Student: The target is a DUF6795 domain-containing protein from Pseudoalteromonas: MFGIFKKHTVQLSPEVYGQVQHNGDALAHMTIHRDISYGDVYSDSVTTDEKGRFHFEEKNIESSKPGNMFDNEGIAQAIYVIVDDKKYTLWGTLIGQVEGNDIVAAKLKDLHCDIGREEKIYDFEFKDVPGRYQTIYGVCNLD

The starting binder is a nanobody, numbered sequentially along its chain: QVQLQESGGGLVQAGGSLRLSCAASGNIRYLAYMGWYRQAPGKEREFVAAISSDGNRNYADSVKGRFTISRDNAKNTVYLQMNSLKPEDTAVYYCASLFHDYWGQGTQVTVSS

Predicted structure:
């Protein structure tokens, strides 16, 4: 079982910058949640400013999972807000442990979301793996 | 407009196996990410496993190696194969659309010692 105890740095989420509105009005001073599942659940939260802007730092962990030849588990990521006891998903996805999708990472640097929008599903092809797509769900405009 | 119906729960002895099914109907655009959660009496609902339409899988550490999630896209059905069951796996198991907040009614799994 070589490698089963070796630790690796696993990026659970890149840095995220976003802005969230409700029907065009800033969703100010609201808690935005980020939940990441990779064996355990890793959660943090931030508060939006007066213009509805939010920022999450990059999240990394030390894990032996990537070095285990029997481990092909993906990483589930969700960013959401709860307003009047209703959950609105800004960003939801499940990805493999391959190198990150550069197009998706670029989208995460400038999210524009509106919880009054229709929920949409976007597919982004992996640059180095033709025919493989990362599917993103939420109320952010990713066009 | 998504409806989720679980089946396959029941009583099983420790070390046994069960296979749960979740039949989904309605707007297929909300079925890209499907999964299982469970809730034991007096505890919060917890994540068990998830699967995407292209087959990426995610498991809670407590079930990894014992549970296998799979799906049949032609039938819009998600399965949870549960092996090596333990009394602590006793819970109501819920099928869910992970990012759309659609839930089934739940199916009881009881593992006796």
């Amino acid at each position: 079982m070589f490698g089963i105890f070796k630790k690796h740095t696993v990026q659970l989420s890149p840095e995220v910058y976003g802005q969230v509105q409700h029907n065009g009005d800033a969703l100010a001073h609201m808690t935005i949640h980020r939940d990441i599942s990779y064996g355990d659940v890793y959660s943090d939260s931030v508060t939006t400013d007066e213009k509805g802007r939010f920022h999450f730092e990059e999240k990394n962990i030390e894990s032996s999972k990537p070095g285990n030849m029997f481990d092909n588990e993906g990483i589930a990521q969700a960013i959401y807000v709860i307003v009047d006891d209703k959950k609105y998903t800004l960003w939801g996805t499940l990805i493999g442990q391959v190198e990150g999708n550069d197009i998706v990472a670029a989208k995460l640097k400038d999210l524009h979301c509106d919880i009054g929008r229709e929920e949409k599903i976007y597919d982004f092809e992996f640059k180095d793996v033709p025919g493989r797509y990362q599917t993103i769900y939420g109320v952010c405009n990713l066009d | 407009q998504v409806q989720l119906q679980e089946s396959g729960g029941g009583l099983v002895q420790a070390g046994g196996s069960l296979r749960l099914s979740c039949a989904a109907s309605g707007n297929i655009r909300y079925l890209a990410y499907m999964g299982w959660y469970r809730q034991a009496p007096g505890k919060e609902r917890e994540f068990v496993a998830a699967i995407s339409s292209d087959g990426n899988r995610n498991y809670a550490d407590s079930v990894k190696g014992r549970f296998t999630i799979s799906r049949d896209n032609a039938k819009n059905t998600v399965y949870l194969q549960m092996n090596s069951l333990k009394p602590e796996d006793t819970a109501v198991y819920y099928c869910a659309s992970l990012f759309h907040d659609y839930w089934g009614q739940g199916t009881q799994v009881t593992v006796s010692s």

Tutor: All the structures and binding outcomes we discuss come from computation rather than measurement.

Student: Take N58→A, in the binder's CDR2. N58 rests against the target's S37 and hydrogen-bonds to S37, E73 and the G74 backbone. Is this mutant predicted to bind more tightly than the parent sequence?

Tutor: No, less tightly, and it has no reliable modelled placement. Alanine probably gives up the hydrogen bonds while offering too little surface in exchange.

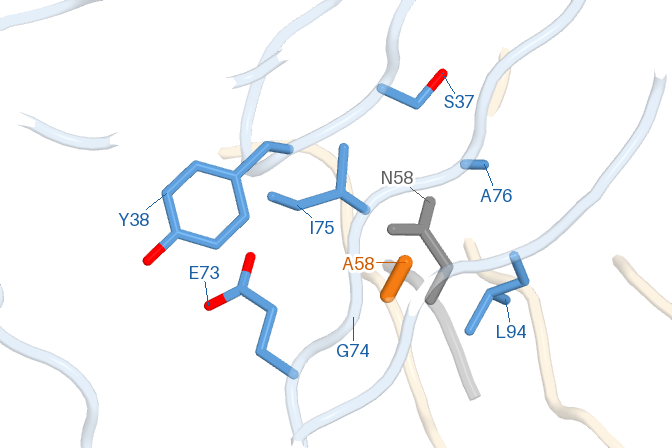
N58→A near the target's S37, E73 and G74, with the old side chain gray, the new one orange and target residues blue. Here and below, any dashes link polar atoms that lie close in one sampled model; the text follows the consensus of the predictions, so the two can differ.

Student: Tighter or looser predicted binding after N58→Y, replacing that same hydrogen-bonding asparagine?

Tutor: Much looser. Its position on the target is uncertain, but a tyrosine ring may simply be too large for this spot. N58 stays for now.

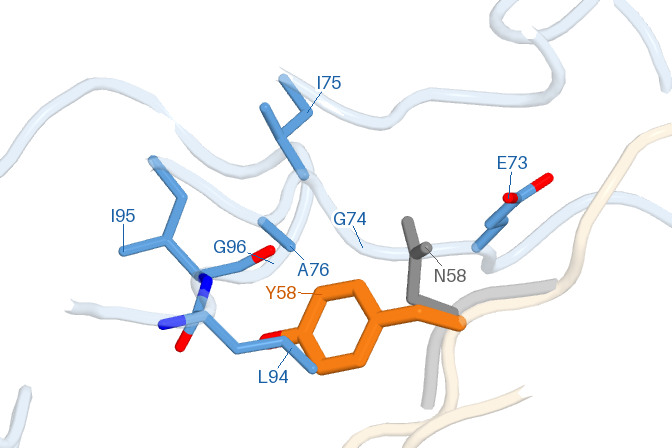
N58→Y laid onto the earlier design's pose, near the target's G74, I75, A76 and L94.

Student: Next door, the binder's R57 makes a backbone-to-backbone hydrogen bond with the target's G74. Is computed binding lower or higher after R57→T?

Tutor: Neither; essentially the same. Threonine keeps that bond, which needs no particular side chain. Elsewhere, the binder's R29 gains a hydrogen bond to the target's I121 backbone, and its D61 loses a salt bridge with K65.

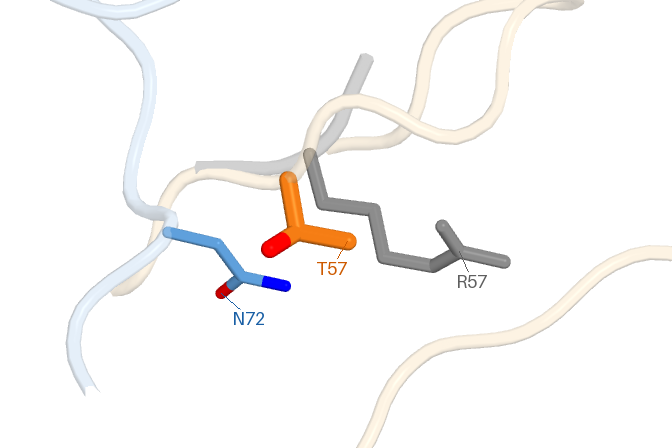
R57→T beside the target's N72.

Student: R57→E reverses the charge at that backbone contact with G74. Would it be worth keeping for binding purposes?

Tutor: Not especially; predicted binding barely changes. The G74 bond survives again, though the binder's N58 no longer leans on S37. Since positive, neutral and negative residues fare alike, the main chain seems to do the work here. The parent sequence keeps R57.

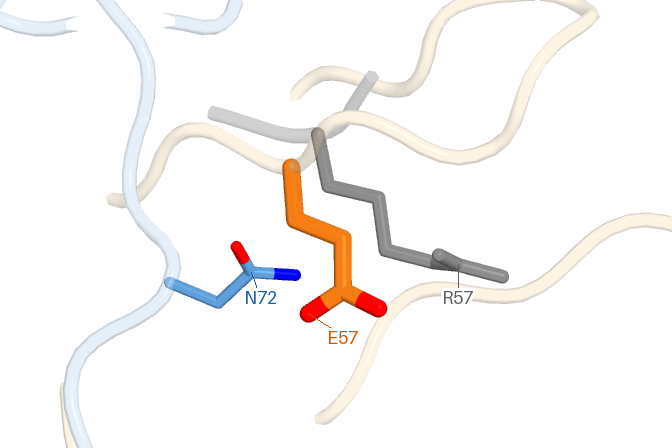
R57→E beside the target's N72.

Student: In CDR1, Y33 lies against the target's T93, L94 and T135, hydrogen-bonding to T93 and the T135 backbone. Could you say whether the binder is predicted to attach better after Y33→L?

Tutor: No, it attaches less well, and no dependable arrangement emerges. Leucine has neither the flat ring nor the hydroxyl, so it likely cannot reproduce tyrosine's mix of surface contact and hydrogen bonding.

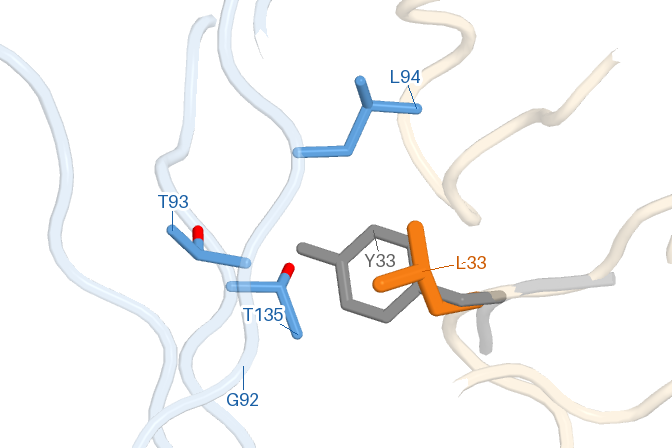
Y33→L near the target's G92, T93, L94 and T135.

Student: In CDR3, F99 nestles against the target's A78, G92, T93 and Y137, and its backbone hydrogen-bonds to T89. Is the F99→N mutant expected to hold on as well as before?

Tutor: No, it holds on far less well. The prediction cannot settle where it sits. I infer that a small polar amide is a poor substitute for a broad nonpolar ring bridging these strands of the target.

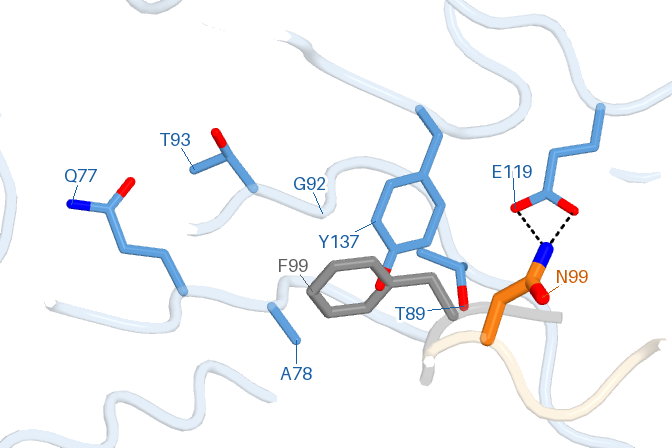
F99→N near the target's A78, T89, G92, T93 and Y137.

Student: A32, in CDR1, has no consistent contact with the target. Is the A32→V mutant predicted to bind more tightly than the parent sequence?

Tutor: Yes, more tightly. Valine reaches the target's T135 and Y137. Its extra methyl groups plausibly fill space that alanine leaves empty, right beside the binder's Y33. This mutant becomes the parent sequence.

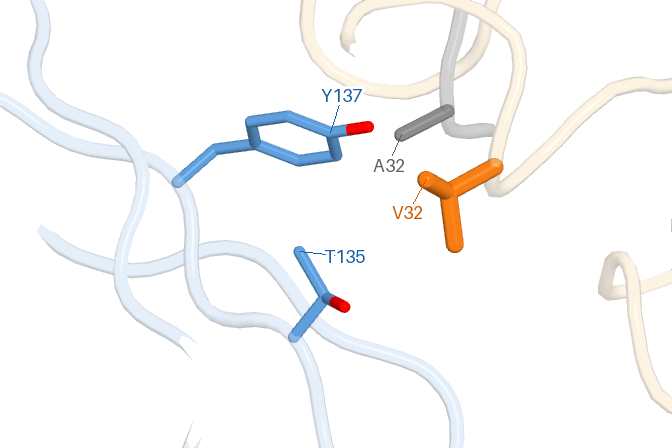
A32→V beside the target's T135 and Y137.

Student: On that background, N58 hydrogen-bonds to the target's S37, E73 and G74, and rests against S37 and G74. Tighter or looser predicted binding after N58→V?

Tutor: Tighter. The side-chain hydrogen bonds go, but valine fits against S37, G74, I75 and L94. The binder's F47 also meets S37, and its F99 meets Q77. So those bonds are replaceable, apparently by a nonpolar group of suitable size, with alanine too small and tyrosine too large. V58 joins V32 in the parent sequence.

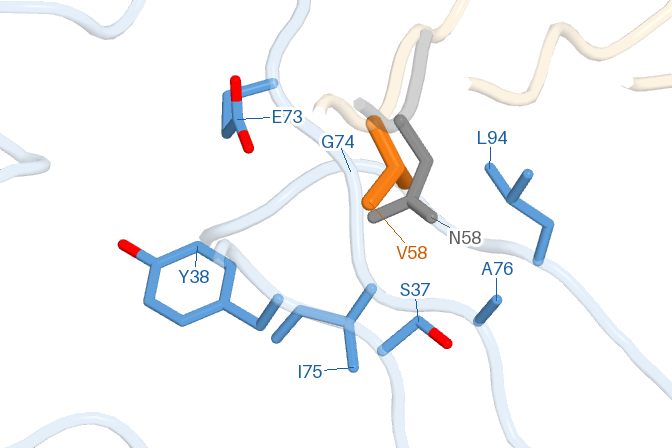
N58→V among the target's S37, G74, I75 and L94.

Student: The binder's Y33 now touches Y137 as well as T93, L94 and T135, and still hydrogen-bonds to T93 and the T135 backbone. Is computed binding lower or higher after Y33→F?

Tutor: Lower. The ring still lies on T93, L94 and T135, but the hydrogen bonds and its Y137 contact disappear. The binder's R29 and V32 also lose their backbone hydrogen bonds to Y137, and V32 no longer presses against it. New contacts from V58 and F99 do not compensate. The hydroxyl, which leucine also lacks, probably helps hold CDR1 in place, so Y33 stays.

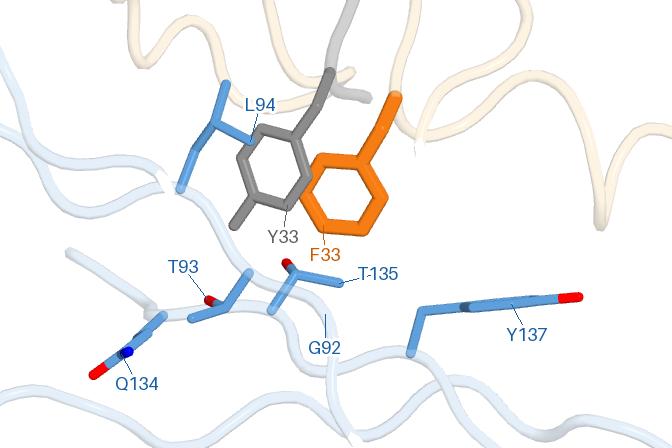
Y33→F near the target's T93, L94, T135 and Y137.

Student: H100, in CDR3, hydrogen-bonds to the target's E119 and leans on Y137. Would H100→S be worth keeping for binding purposes?

Tutor: Not especially; modelled binding hardly moves. Serine keeps a hydrogen bond to E119 and gives up the Y137 contact, suggesting that the histidine ring adds little. The change is not carried forward.

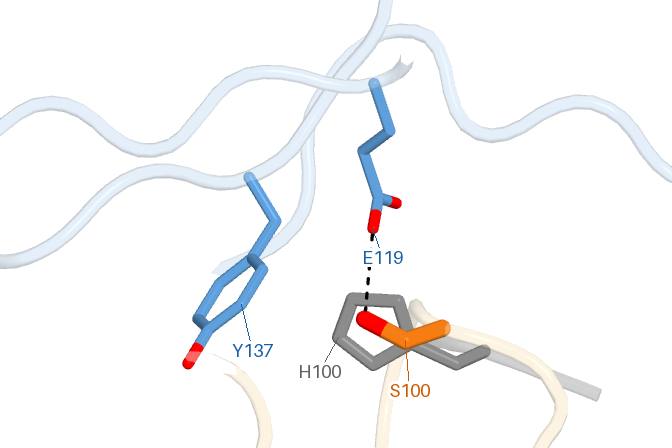
H100→S near the target's E119 and Y137.

Student: S52, in CDR2, only grazes the target's L94. Is the binder predicted to attach better after S52→W?

Tutor: No, it attaches much less well. With no trustworthy placement there are no new contacts to read, but the likeliest explanation is crowding. A faint contact need not mean there is room for tryptophan.

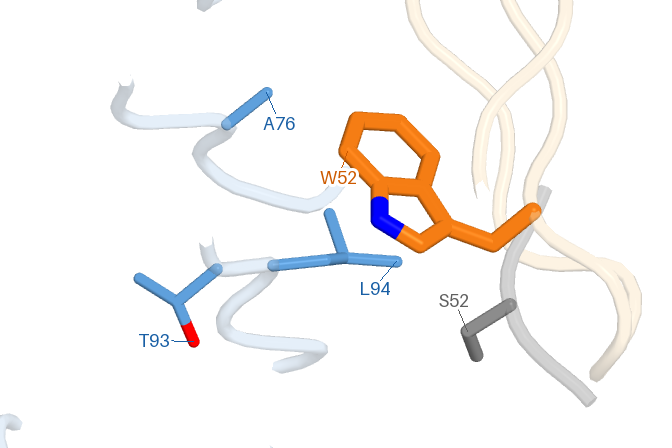
S52→W near the target's A76, T93 and L94.

Student: N56, also in CDR2, just brushes the target's L94, I95, G96, E99 and R132. Is the N56→I mutant expected to hold on as well as before?

Tutor: Yes, and even better. Isoleucine settles against L94 and G96. A leucine side chain and the bare backbone of glycine offer a surface that likely suits a hydrocarbon better than an amide. The parent sequence now carries V32, I56 and V58.

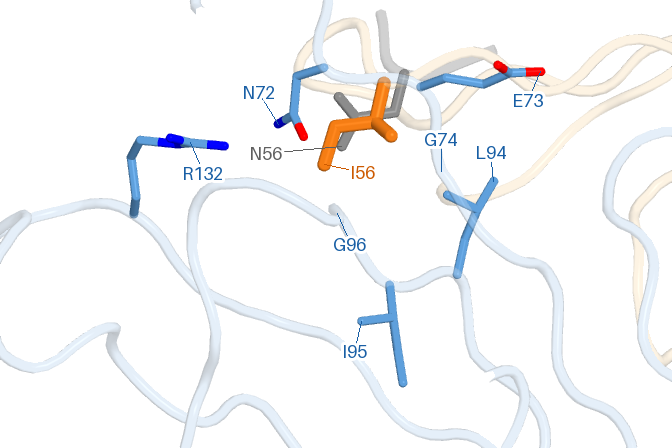
N56→I near the target's L94, I95, G96 and R132.

Student: The binder's F99 currently touches Q77, A78, G92, T93 and Y137, with its backbone bonded to T89. Is the F99→S mutant predicted to bind more tightly than the parent sequence?

Tutor: No, far less tightly, and it has no convincing docked position. As with asparagine, a small polar residue presumably leaves the ring's space unfilled. The improvements elsewhere do not make F99 dispensable.

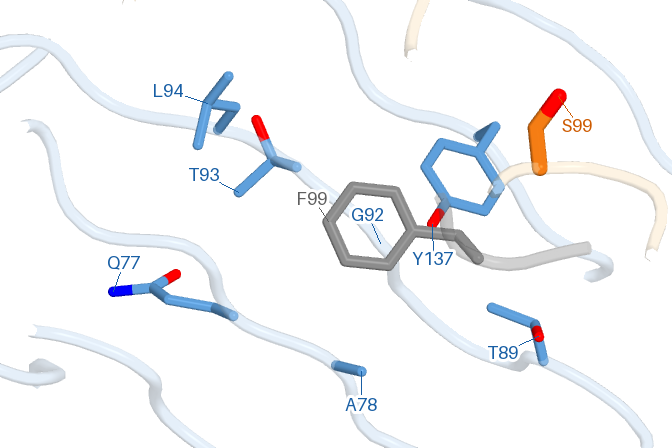
F99→S near the target's Q77, A78, G92, T93 and Y137.

Student: S52→G removes the binder side chain that skims L94. Tighter or looser predicted binding?

Tutor: Neither, really. Glycine also only skims L94, while the binder's I56 picks up G74 and I95 and its F99 picks up L94, without a net benefit. Together with the tryptophan result, this suggests that smallness matters more than the hydroxyl. S52 remains.

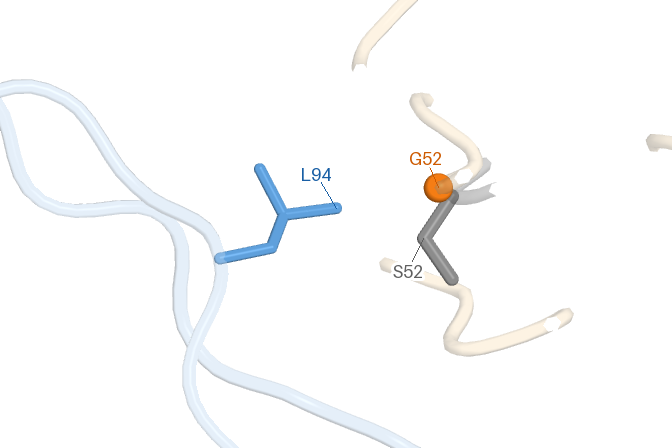
S52→G beside the target's L94.

Student: Y59, in CDR2, makes a backbone-to-backbone hydrogen bond with the target's G39. Is computed binding lower or higher after Y59→R?

Tutor: Neither; essentially the same. Arginine forms a salt bridge with the target's E73, and its backbone bonds to E73 instead of G39. Meanwhile the binder's K64 trades its salt bridge with E73 for one with D71, I56 shifts from L94 to I95, and F99 loses Q77. The new charge pair seems to reshuffle contacts rather than add to them, and Y59 stays.

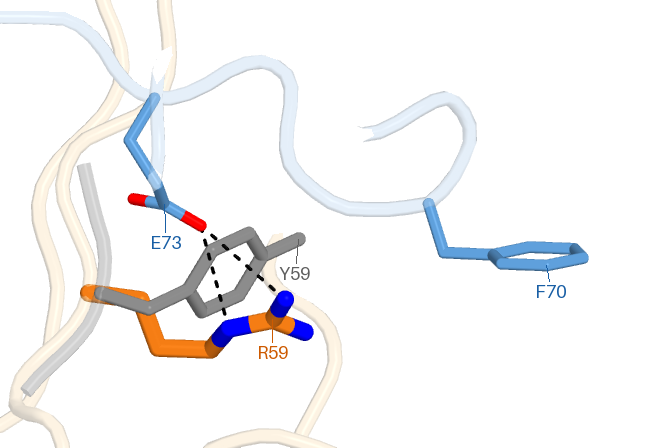
Y59→R near the target's F70 and E73.

Student: Which design comes out best overall?

Tutor: The one combining A32→V, N56→I and N58→V. It is predicted to bind far better than the starting nanobody, with a confidently modelled interface: QVQLQESGGGLVQAGGSLRLSCAASGNIRYLVYMGWYRQAPGKEREFVAAISSDGIRVYADSVKGRFTISRDNAKNTVYLQMNSLKPEDTAVYYCASLFHDYWGQGTQVTVSS

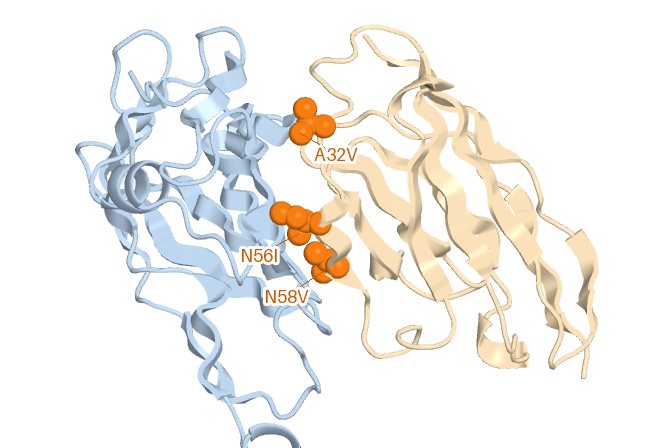
The whole final complex, with the target pale blue, the binder pale orange and side chains that differ from the start as orange spheres.

Student: What does this target want from a binder?

Tutor: The predictions favor close-fitting, largely nonpolar cover over its strands. They want phenylalanine at binder position 99, against the target's A78, G92, T93 and Y137, and tyrosine at 33, hydroxyl included, for T93 and the T135 backbone. Around those rings they favor branched hydrocarbons: valine at 32 against T135 and Y137, isoleucine at 56 against L94 and G96, and valine at 58 against G74 and L94.

Other positions look more forgiving. Position 57 contributes through its backbone, 59 accepts arginine without gain, and 100 can reach E119 with histidine or serine. The final model also pairs the binder's R29, D54, D61 and K64 with the target's D123, R132, K65 and E73, respectively, though no mutant changes those residues to test their worth.

The predictions argue against small polar residues at 99, leucine or phenylalanine at 33, a bulky ring at 52, and either alanine or tyrosine at 58.